Biochemist: The target is a DUF4252 domain-containing protein from Alistipes, and its designed partner is a 63-residue minibinder.

Target sequence: MKKLLSIALCLIAVGGFAQKGKTKMAADFYGVDYSCVSVIGANEQPAEFIKAFEAINRLFLSEPKKYDVAGFTGIDILSTNVEQANEALGGLAAEQFTPRSTKADIAAQLPGILARYDNGSGNKGLVLIATTLDKGNGIGYYTAVLFDPATQEVILQMDMAGKPGGFGLRNYWAGSVYNALKKQGKYLTR

Starting binder: MKVVIEIKKEPKDEKELDRVMAAIYELVDKLPKGTKVRVEVPVKLPNGKDPIIMQLLMLIEKQ

In silico complex, binder last:
């Protein structure tokens, strides 16, 4: 039975209902999409980044208690499937690893990005889109997108930023994703 | 309908940002289905640099 709480209250997950209760948002999580990323201020080769990005996405499966998307966001994560995001890594070009300092505007690319993600479930999808990884300023930028895969309709889109940290290329940028979710993930829900 | 909420002053800490976001969501709960909302809040970057604008875009699905 669903019941609603005032805006000042935390969202509480409830089952289906008719009238008033608020329902916790639910989604399938697709990982981090790096297809449009700009990586600036770093010395590693593109292939090293691609390997690190693939490994970062696997952390949502291998270390779910640390990379706890449901806990950080308040969204009921119904499944996690990072394979489409990791397959998209094959399309990264050398130009994305140049010294640029601007936050990418993904609006034009968003339909192509979201088209990758539909597991046939009928559920909403949640994906984190990496926009800029700025080693020189020590910050990673992401956009969280909650969407309907059947129509590509965007329900919620939110900019996030996370400080990288940790030993090794994978851990350094995994820390950025972790910190972005830890600090700002709660603003995806009421 | 389209609603734009611009917060001009950076919240001083996380507790103030939380209160601002809670107030925004309280207003959003009163908006009709189909409303598009754009929220812009200046937030301090975690690296201590100048603030950036946190943008949220929402489509109100439920009334």
């Amino acid at each position: 039975m669903k019941k609603l709480l005032s805006i000042a209250l935390c969202l509480i997950a409830v089952g289906g209902f008719a009238q008033k209760g608020k329902t916790k948002m639910a989604a399938d999580f697709y990982g981090v999409d790096y297809s449009c990323v700009s990586v600036i201020g770093a010395n590693e080769q593109p292939a090293e980044f691609i390997k690190a990005f693939e490994a970062i996405n696997r952390l949502f499966l291998s270390e779910p208690k640390k990379y706890d998307v449901a806990g950080f966001t308040g969204i009921d994560i119904l499944s996690t499937n990072v394979e489409q995001a990791n397959e998209a890594l094959g399309g990264l070009a050398a130009e994305q690893f140049t010294p640029r300092s601007t936050k990418a505007d993904i609006a034009a690319q968003l339909p192509g990005i979201l088209a990758r993600y539909d597991n046939g479930s009928g559920n909403k999808g949640l994906v984190l889109i990496a926009t800029t990884l700025d080693k020189g300023n020590g910050i990673g930028y992401y956009t969280a997108v909650l969407f309907d895969p059947a129509t590509q309709e965007v329900i919620l889109q939110m900019d996030m930023a996370g400080k990288p940290g940790g030993f090794g290329l994978r851990n350094y940028w995994a820390g950025s994703v972790y910190n972005a979710l830890k600090k700002q993930g709660k603003y995806l829900t009421r | 309908m389209k609603v734009v909420i611009e917060i001009k002053k950076e919240p001083k800490d996380e507790k103030e940002l939380d209160r601002v976001m809670a107030a925004i969501y309280e207003l959003v709960d009163k908006l009709p289905k189909g409303t598009k909302v754009r929220v812009e809040v200046p937030v301090k970057l975690p690296n201590g640099k100048d603030p950036i604008i946190m943008q949220l875009l929402m489509l109100i699905e439920k009334q």

Where do they meet?

Structural biologist: The binder's third strand pairs with the target strand running from Ile155 to Asp159. Its first helix lies against target residues Lys186 to Arg190, and a loop covers the target's Ile139 and Tyr141. All structures, gains, losses and ties here are computed estimates, not measurements.

Biochemist: What does glutamine in place of the binder's Glu61 do?

Structural biologist: This loop glutamate touches the target's Ile155 and forms a salt bridge with Lys124, but sits near negatively charged Glu153. The mutation is predicted to strengthen binding and becomes the current lead. Gln61 keeps only the Ile155 contact, while binder Leu56 gains one with target Leu156. Relieving the repulsion probably outweighs losing the bridge.

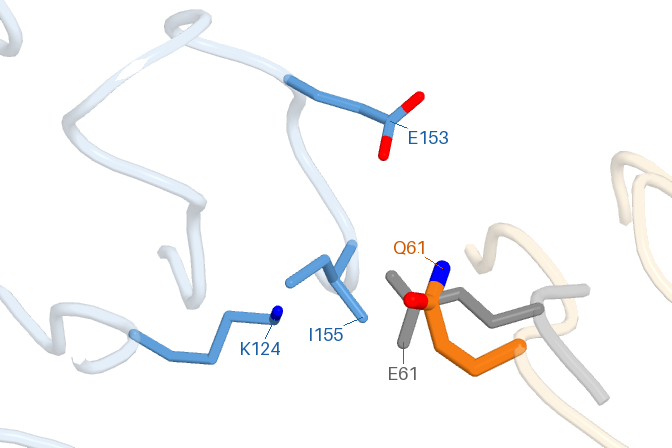
Glutamine (orange) in place of Glu61 (gray), with target Lys124, Glu153 and Ile155 in blue. These views use one predicted model apiece and draw its polar contacts as dashes; the text goes by what most predictions agree on, which may be fewer bonds.

Biochemist: And valine in place of Met21, in the binder's helix?

Structural biologist: Met21 rests against target Tyr187. Valine ranks worse. It still reaches that ring, but binder Met54 no longer does, suggesting that the longer methionine supports the surrounding packing.

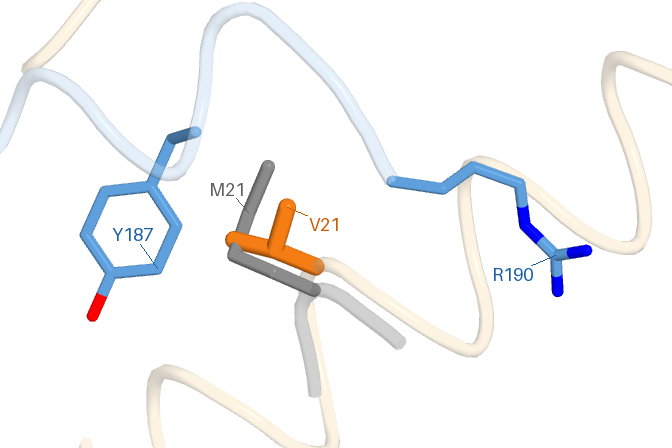
Valine in place of Met21, with target Tyr187 and Arg190.

Biochemist: What about asparagine in place of Pro46?

Structural biologist: This loop proline lies across the target's Ile139, Ala161, Gly162 and Lys163. Predicted binding is essentially unchanged. Asn46 only grazes Lys163, but a salt bridge between binder Asp29 and target Arg190 may compensate.

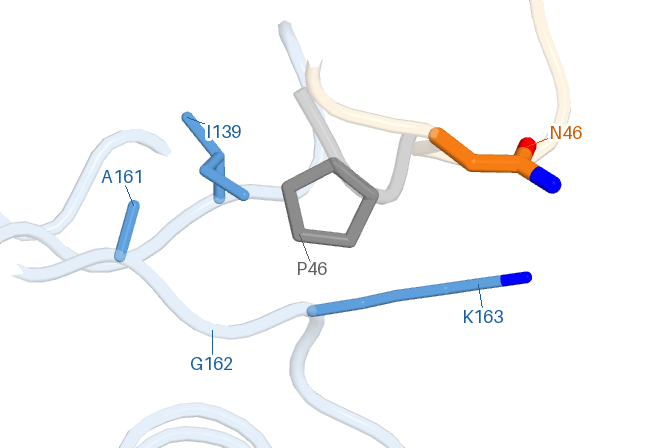
Asparagine in place of Pro46, with target Ile139, Ala161, Gly162 and Lys163.

Biochemist: And serine in place of Pro46, over that same patch?

Structural biologist: It ranks about level, so proline stays. Serine makes no lasting contact, and the binder shifts, trading some interactions for others. Proline's packing appears replaceable.

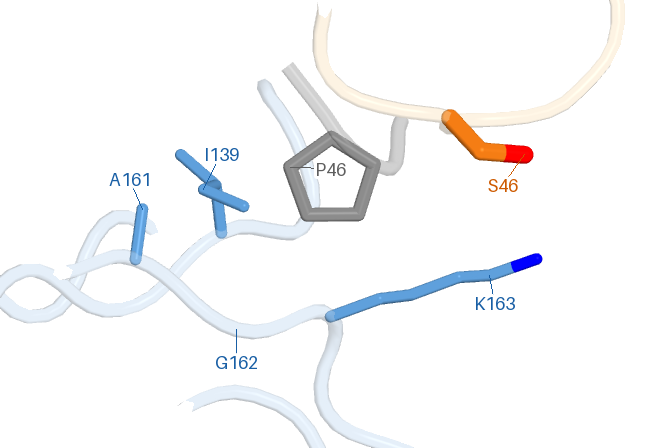
Serine in place of Pro46, with target Ile139, Ala161, Gly162 and Lys163.

Biochemist: Next door, how does valine in place of Leu45 fare?

Structural biologist: Leu45 leans on target Tyr141. The modelled interface deteriorates. Valine has no steady partner, the binder moves, and its Pro46 loses target Gly162. The shorter side chain probably cannot reach the ring.

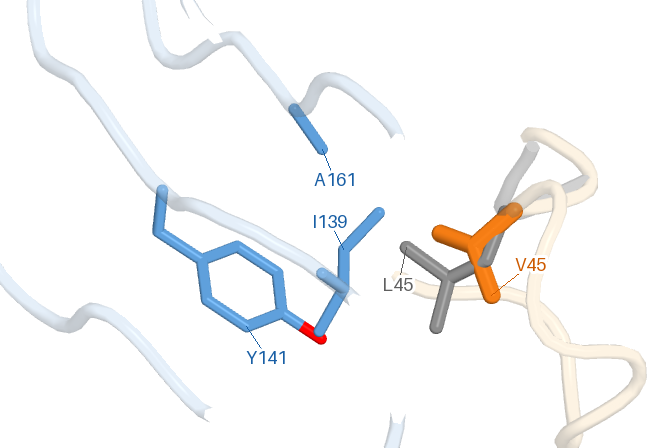
Valine in place of Leu45, with target Ile139, Tyr141 and Ala161.

Biochemist: What happens with histidine in place of Tyr25?

Structural biologist: From the binder's helix, tyrosine hydrogen-bonds to the target backbone at Tyr187 and Leu188, and contacts Tyr187, Thr189 and Arg190. Histidine outperforms it in silico and joins Gln61 in the current lead. It bonds to the backbone of Tyr187 and Arg190 while still touching Thr189 and Arg190. Its compact ring, with two nitrogens available for hydrogen bonding, may fit this helix end better.

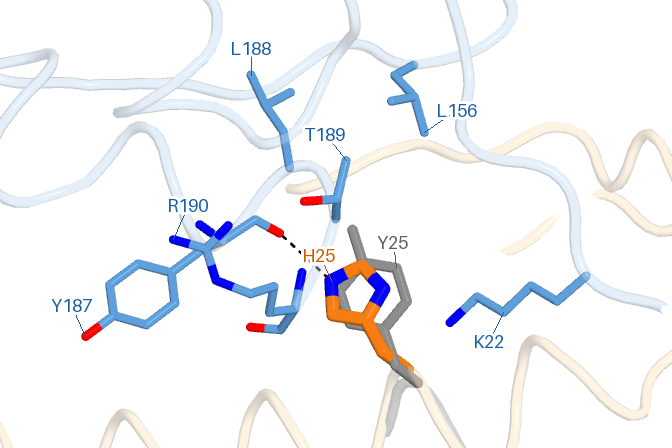
Histidine in place of Tyr25, with target Tyr187, Leu188, Thr189 and Arg190.

Biochemist: And arginine in place of Lys2?

Structural biologist: Lys2, on the binder's first strand, has no stable target contact. The ranking hardly moves. Arginine finds no partner either, as one might expect of a charge-preserving swap outside the interface.

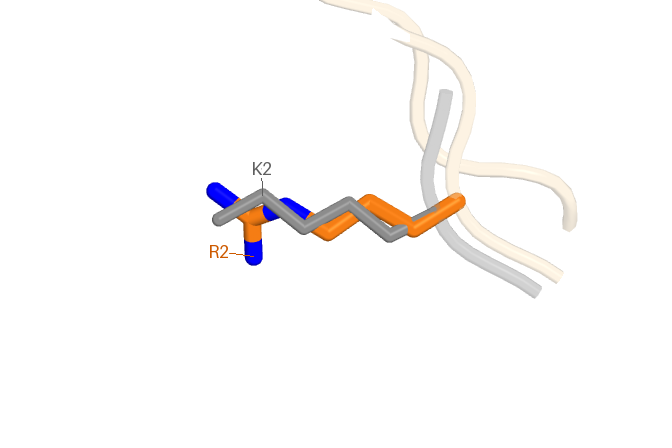
Arginine in place of Lys2, with no target residue near enough to draw.

Biochemist: On the pairing strand, what about arginine in place of Gln55?

Structural biologist: Gln55 shares a backbone hydrogen bond with target Asp159. Predicted binding stays about the same. Arginine preserves that bond without adding a salt bridge, so its charge seems to go unused.

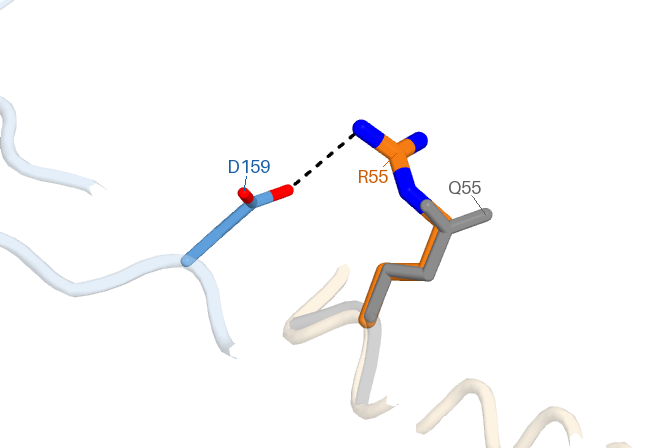
Arginine in place of Gln55, beside target Asp159.

Biochemist: And the opposite charge by that aspartate, glutamate in place of Gln55?

Structural biologist: That also ranks level, and glutamine stays. The backbone bond survives although like charges now sit close together. This position apparently works through its main chain.

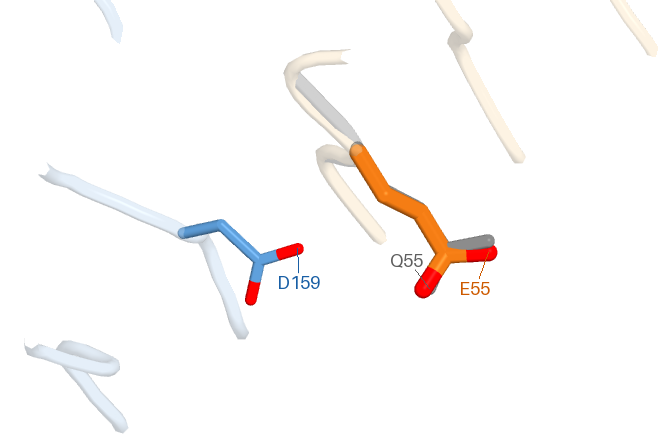
Glutamate in place of Gln55 near target Asp159, with the old binder overlaid on the new pose.

Biochemist: How about serine in place of His25?

Structural biologist: His25 holds the target backbone at Tyr187 and Arg190. Predicted binding is sharply reduced. The binder shifts, and serine bonds to target Lys22 and touches Arg190, but loses the backbone bonds and Thr189. Binder Met54 also leaves Tyr187. Serine is probably too short to bridge the gap.

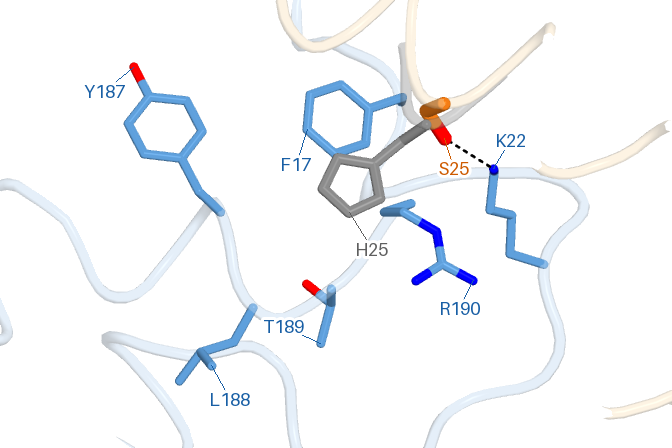
Serine in place of His25, with target Lys22, Tyr187, Thr189 and Arg190.

Biochemist: What does phenylalanine in place of Ala22 do?

Structural biologist: This helix alanine just brushes target Arg190. The two designs perform alike in silico. Phenylalanine makes only the same glancing contact, so its bulk seems to add little. Binder Asp29 loses a salt bridge to target Lys22 at no evident cost.

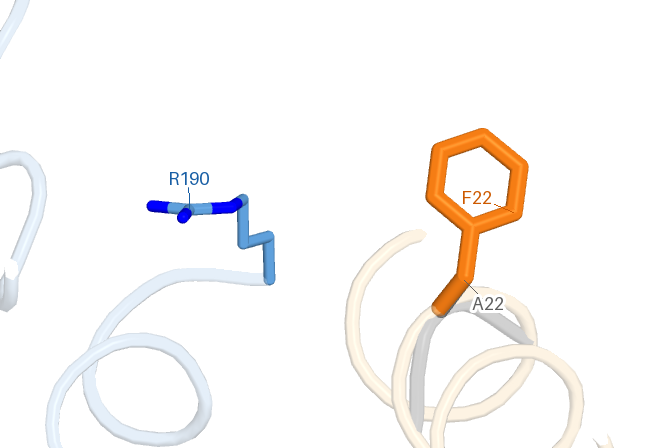
Phenylalanine in place of Ala22, near target Arg190.

Biochemist: And the trial of histidine in place of Leu56?

Structural biologist: Leu56, on the pairing strand, sits against target Met158. The mutation is predicted to weaken binding. Yet histidine keeps Met158, adds target Leu188 and bonds to the Tyr187 backbone, so the contacts don't explain the result. Burying a polar ring may cost more than it returns.

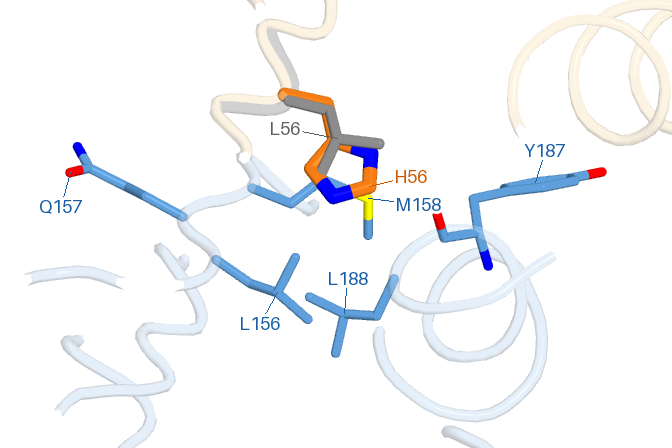
Histidine in place of Leu56, with target Met158, Tyr187 and Leu188.

Biochemist: What about phenylalanine in place of Leu57?

Structural biologist: Leu57 lies against target Gln157 and pairs with its backbone. The modelled interface is about as good as before. The binder repositions, and Phe57 pairs with target Asp159 instead, so one strand arrangement may substitute for another.

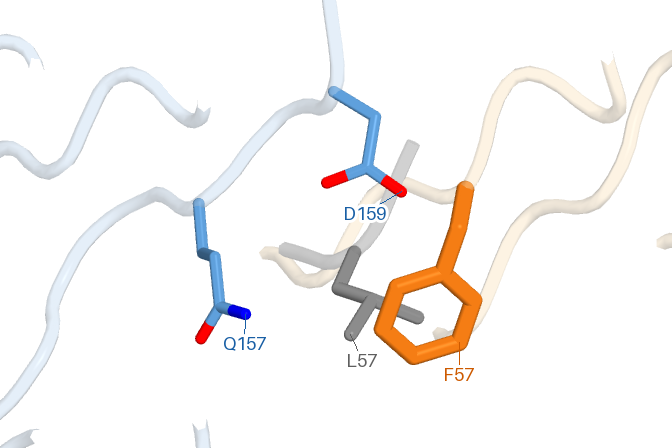
Phenylalanine in place of Leu57 near target Gln157 and Asp159, with the old binder overlaid on the new pose.

Biochemist: And serine in place of Ile53, on the same strand?

Structural biologist: Ile53 scarcely reaches target Asp159. Predicted binding is effectively unchanged. Serine makes no persistent contact, and nearby packing rearranges as the binder moves. The isoleucine probably contributes little directly.

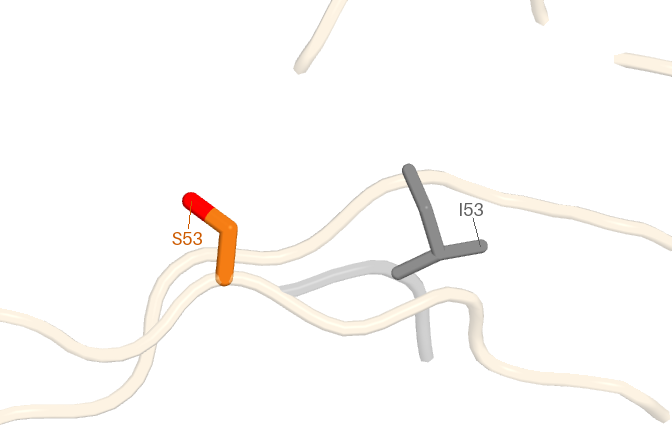
Serine in place of Ile53, with the old binder overlaid on the new pose and no target residue in range.

Biochemist: How does glutamine in place of Leu57 compare?

Structural biologist: The current lead still has leucine paired with target Gln157, and glutamine roughly ties with it. The binder again shifts to pair this position with Asp159, suggesting that backbone bonding matters more here than hydrophobicity.

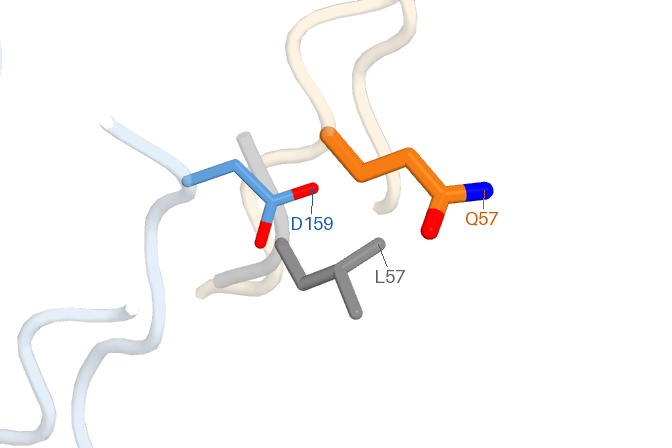
Glutamine in place of Leu57 near target Asp159, with the old binder overlaid on the new pose.

Biochemist: Back on the helix, what about leucine in place of Glu26?

Structural biologist: Glu26 has no regular partner on the target. The mutation is neutral in silico. Leucine has none either, which probably explains why losing the charge matters little.

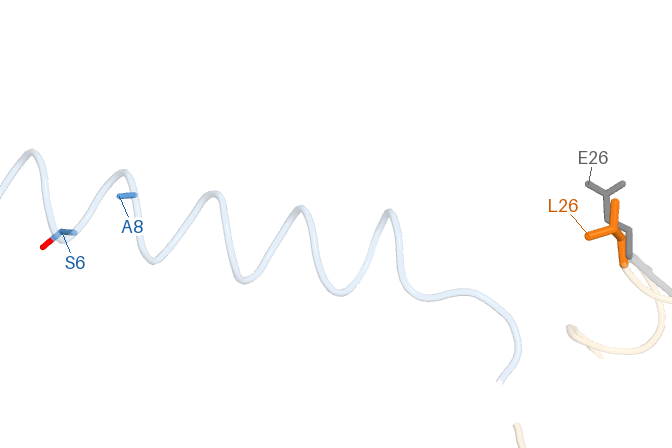
Leucine in place of Glu26, with target Ser6 and Ala8.

Biochemist: And asparagine in place of His25?

Structural biologist: Besides its backbone bonds, histidine contacts target Thr189 and Arg190. Asparagine ranks far worse. It retains only the packing against Arg190, and binder Met54 loses target Tyr187. Polarity alone seems insufficient without a ring's reach and shape.

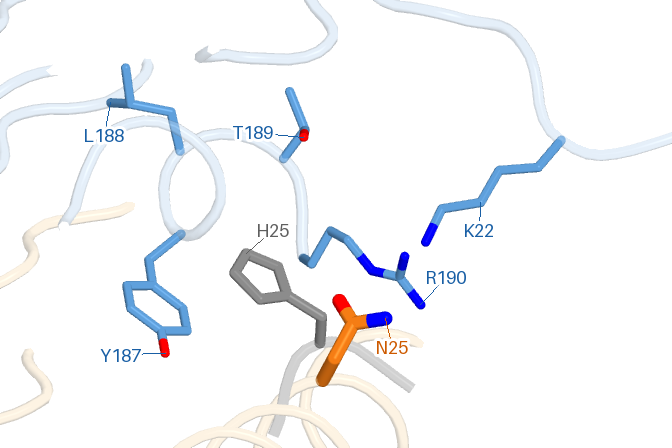
Asparagine in place of His25, with target Tyr187, Thr189 and Arg190.

Biochemist: What does alanine in place of Leu57 do?

Structural biologist: It trims the side chain that lies on target Gln157. Predicted binding holds about steady, and leucine is retained. Ala57 pairs with the backbone of target Asp159 in a shifted arrangement, so side-chain size seems unimportant to the ranking here.

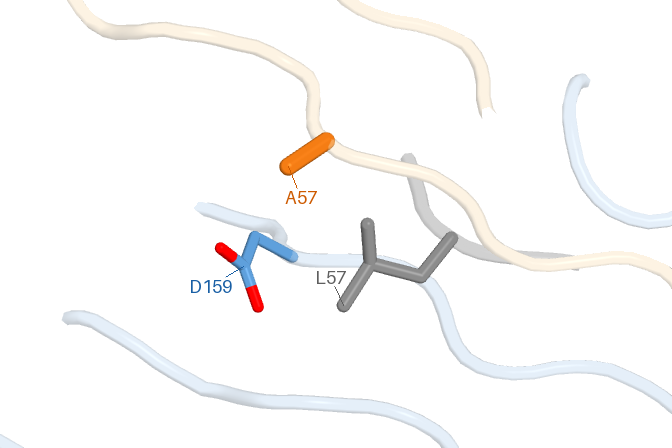
Alanine in place of Leu57 near target Asp159, with the old binder overlaid on the new pose.

Biochemist: Which design comes out best overall?

Structural biologist: The one with glutamine in place of Glu61 and histidine in place of Tyr25. It ranks far better than the start, and its interface is predicted with confidence.

Final binder: MKVVIEIKKEPKDEKELDRVMAAIHELVDKLPKGTKVRVEVPVKLPNGKDPIIMQLLMLIQKQ

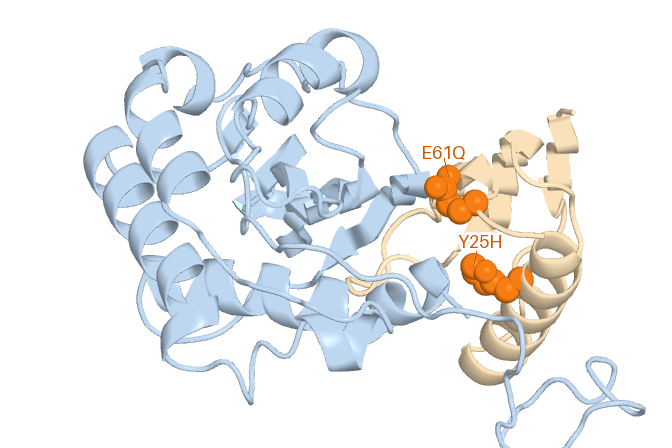
The final complex, with the target pale blue, the binder pale orange, and His25 and Gln61 as orange spheres.

Biochemist: So what does this target want from a binder?

Structural biologist: The predictions favor a strand that pairs with the target backbone at Ile155, Gln157 and Asp159, here through binder positions 59, 57 and 55. Positions 55 and 57 accept varied side chains, though changing 57 alters the pairing. Leucine is preferred to histidine at 56, against target Met158, and neutral glutamine to glutamate at 61, near target Glu153.

On the binder's helix, they favor a hydrogen-bonding ring at 25, preferably histidine, reaching the target backbone around Tyr187 and Arg190. Binder Glu14 and Asp18 form salt bridges with target Lys186, although no trial tests them. Hydrophobic side chains with enough reach suit the target's tyrosines: Met21 for Tyr187 and Leu45 for Tyr141.

The modelling argues against valine at 21 or 45, histidine at 56, a negative charge at 61 and, above all, a short polar side chain at 25.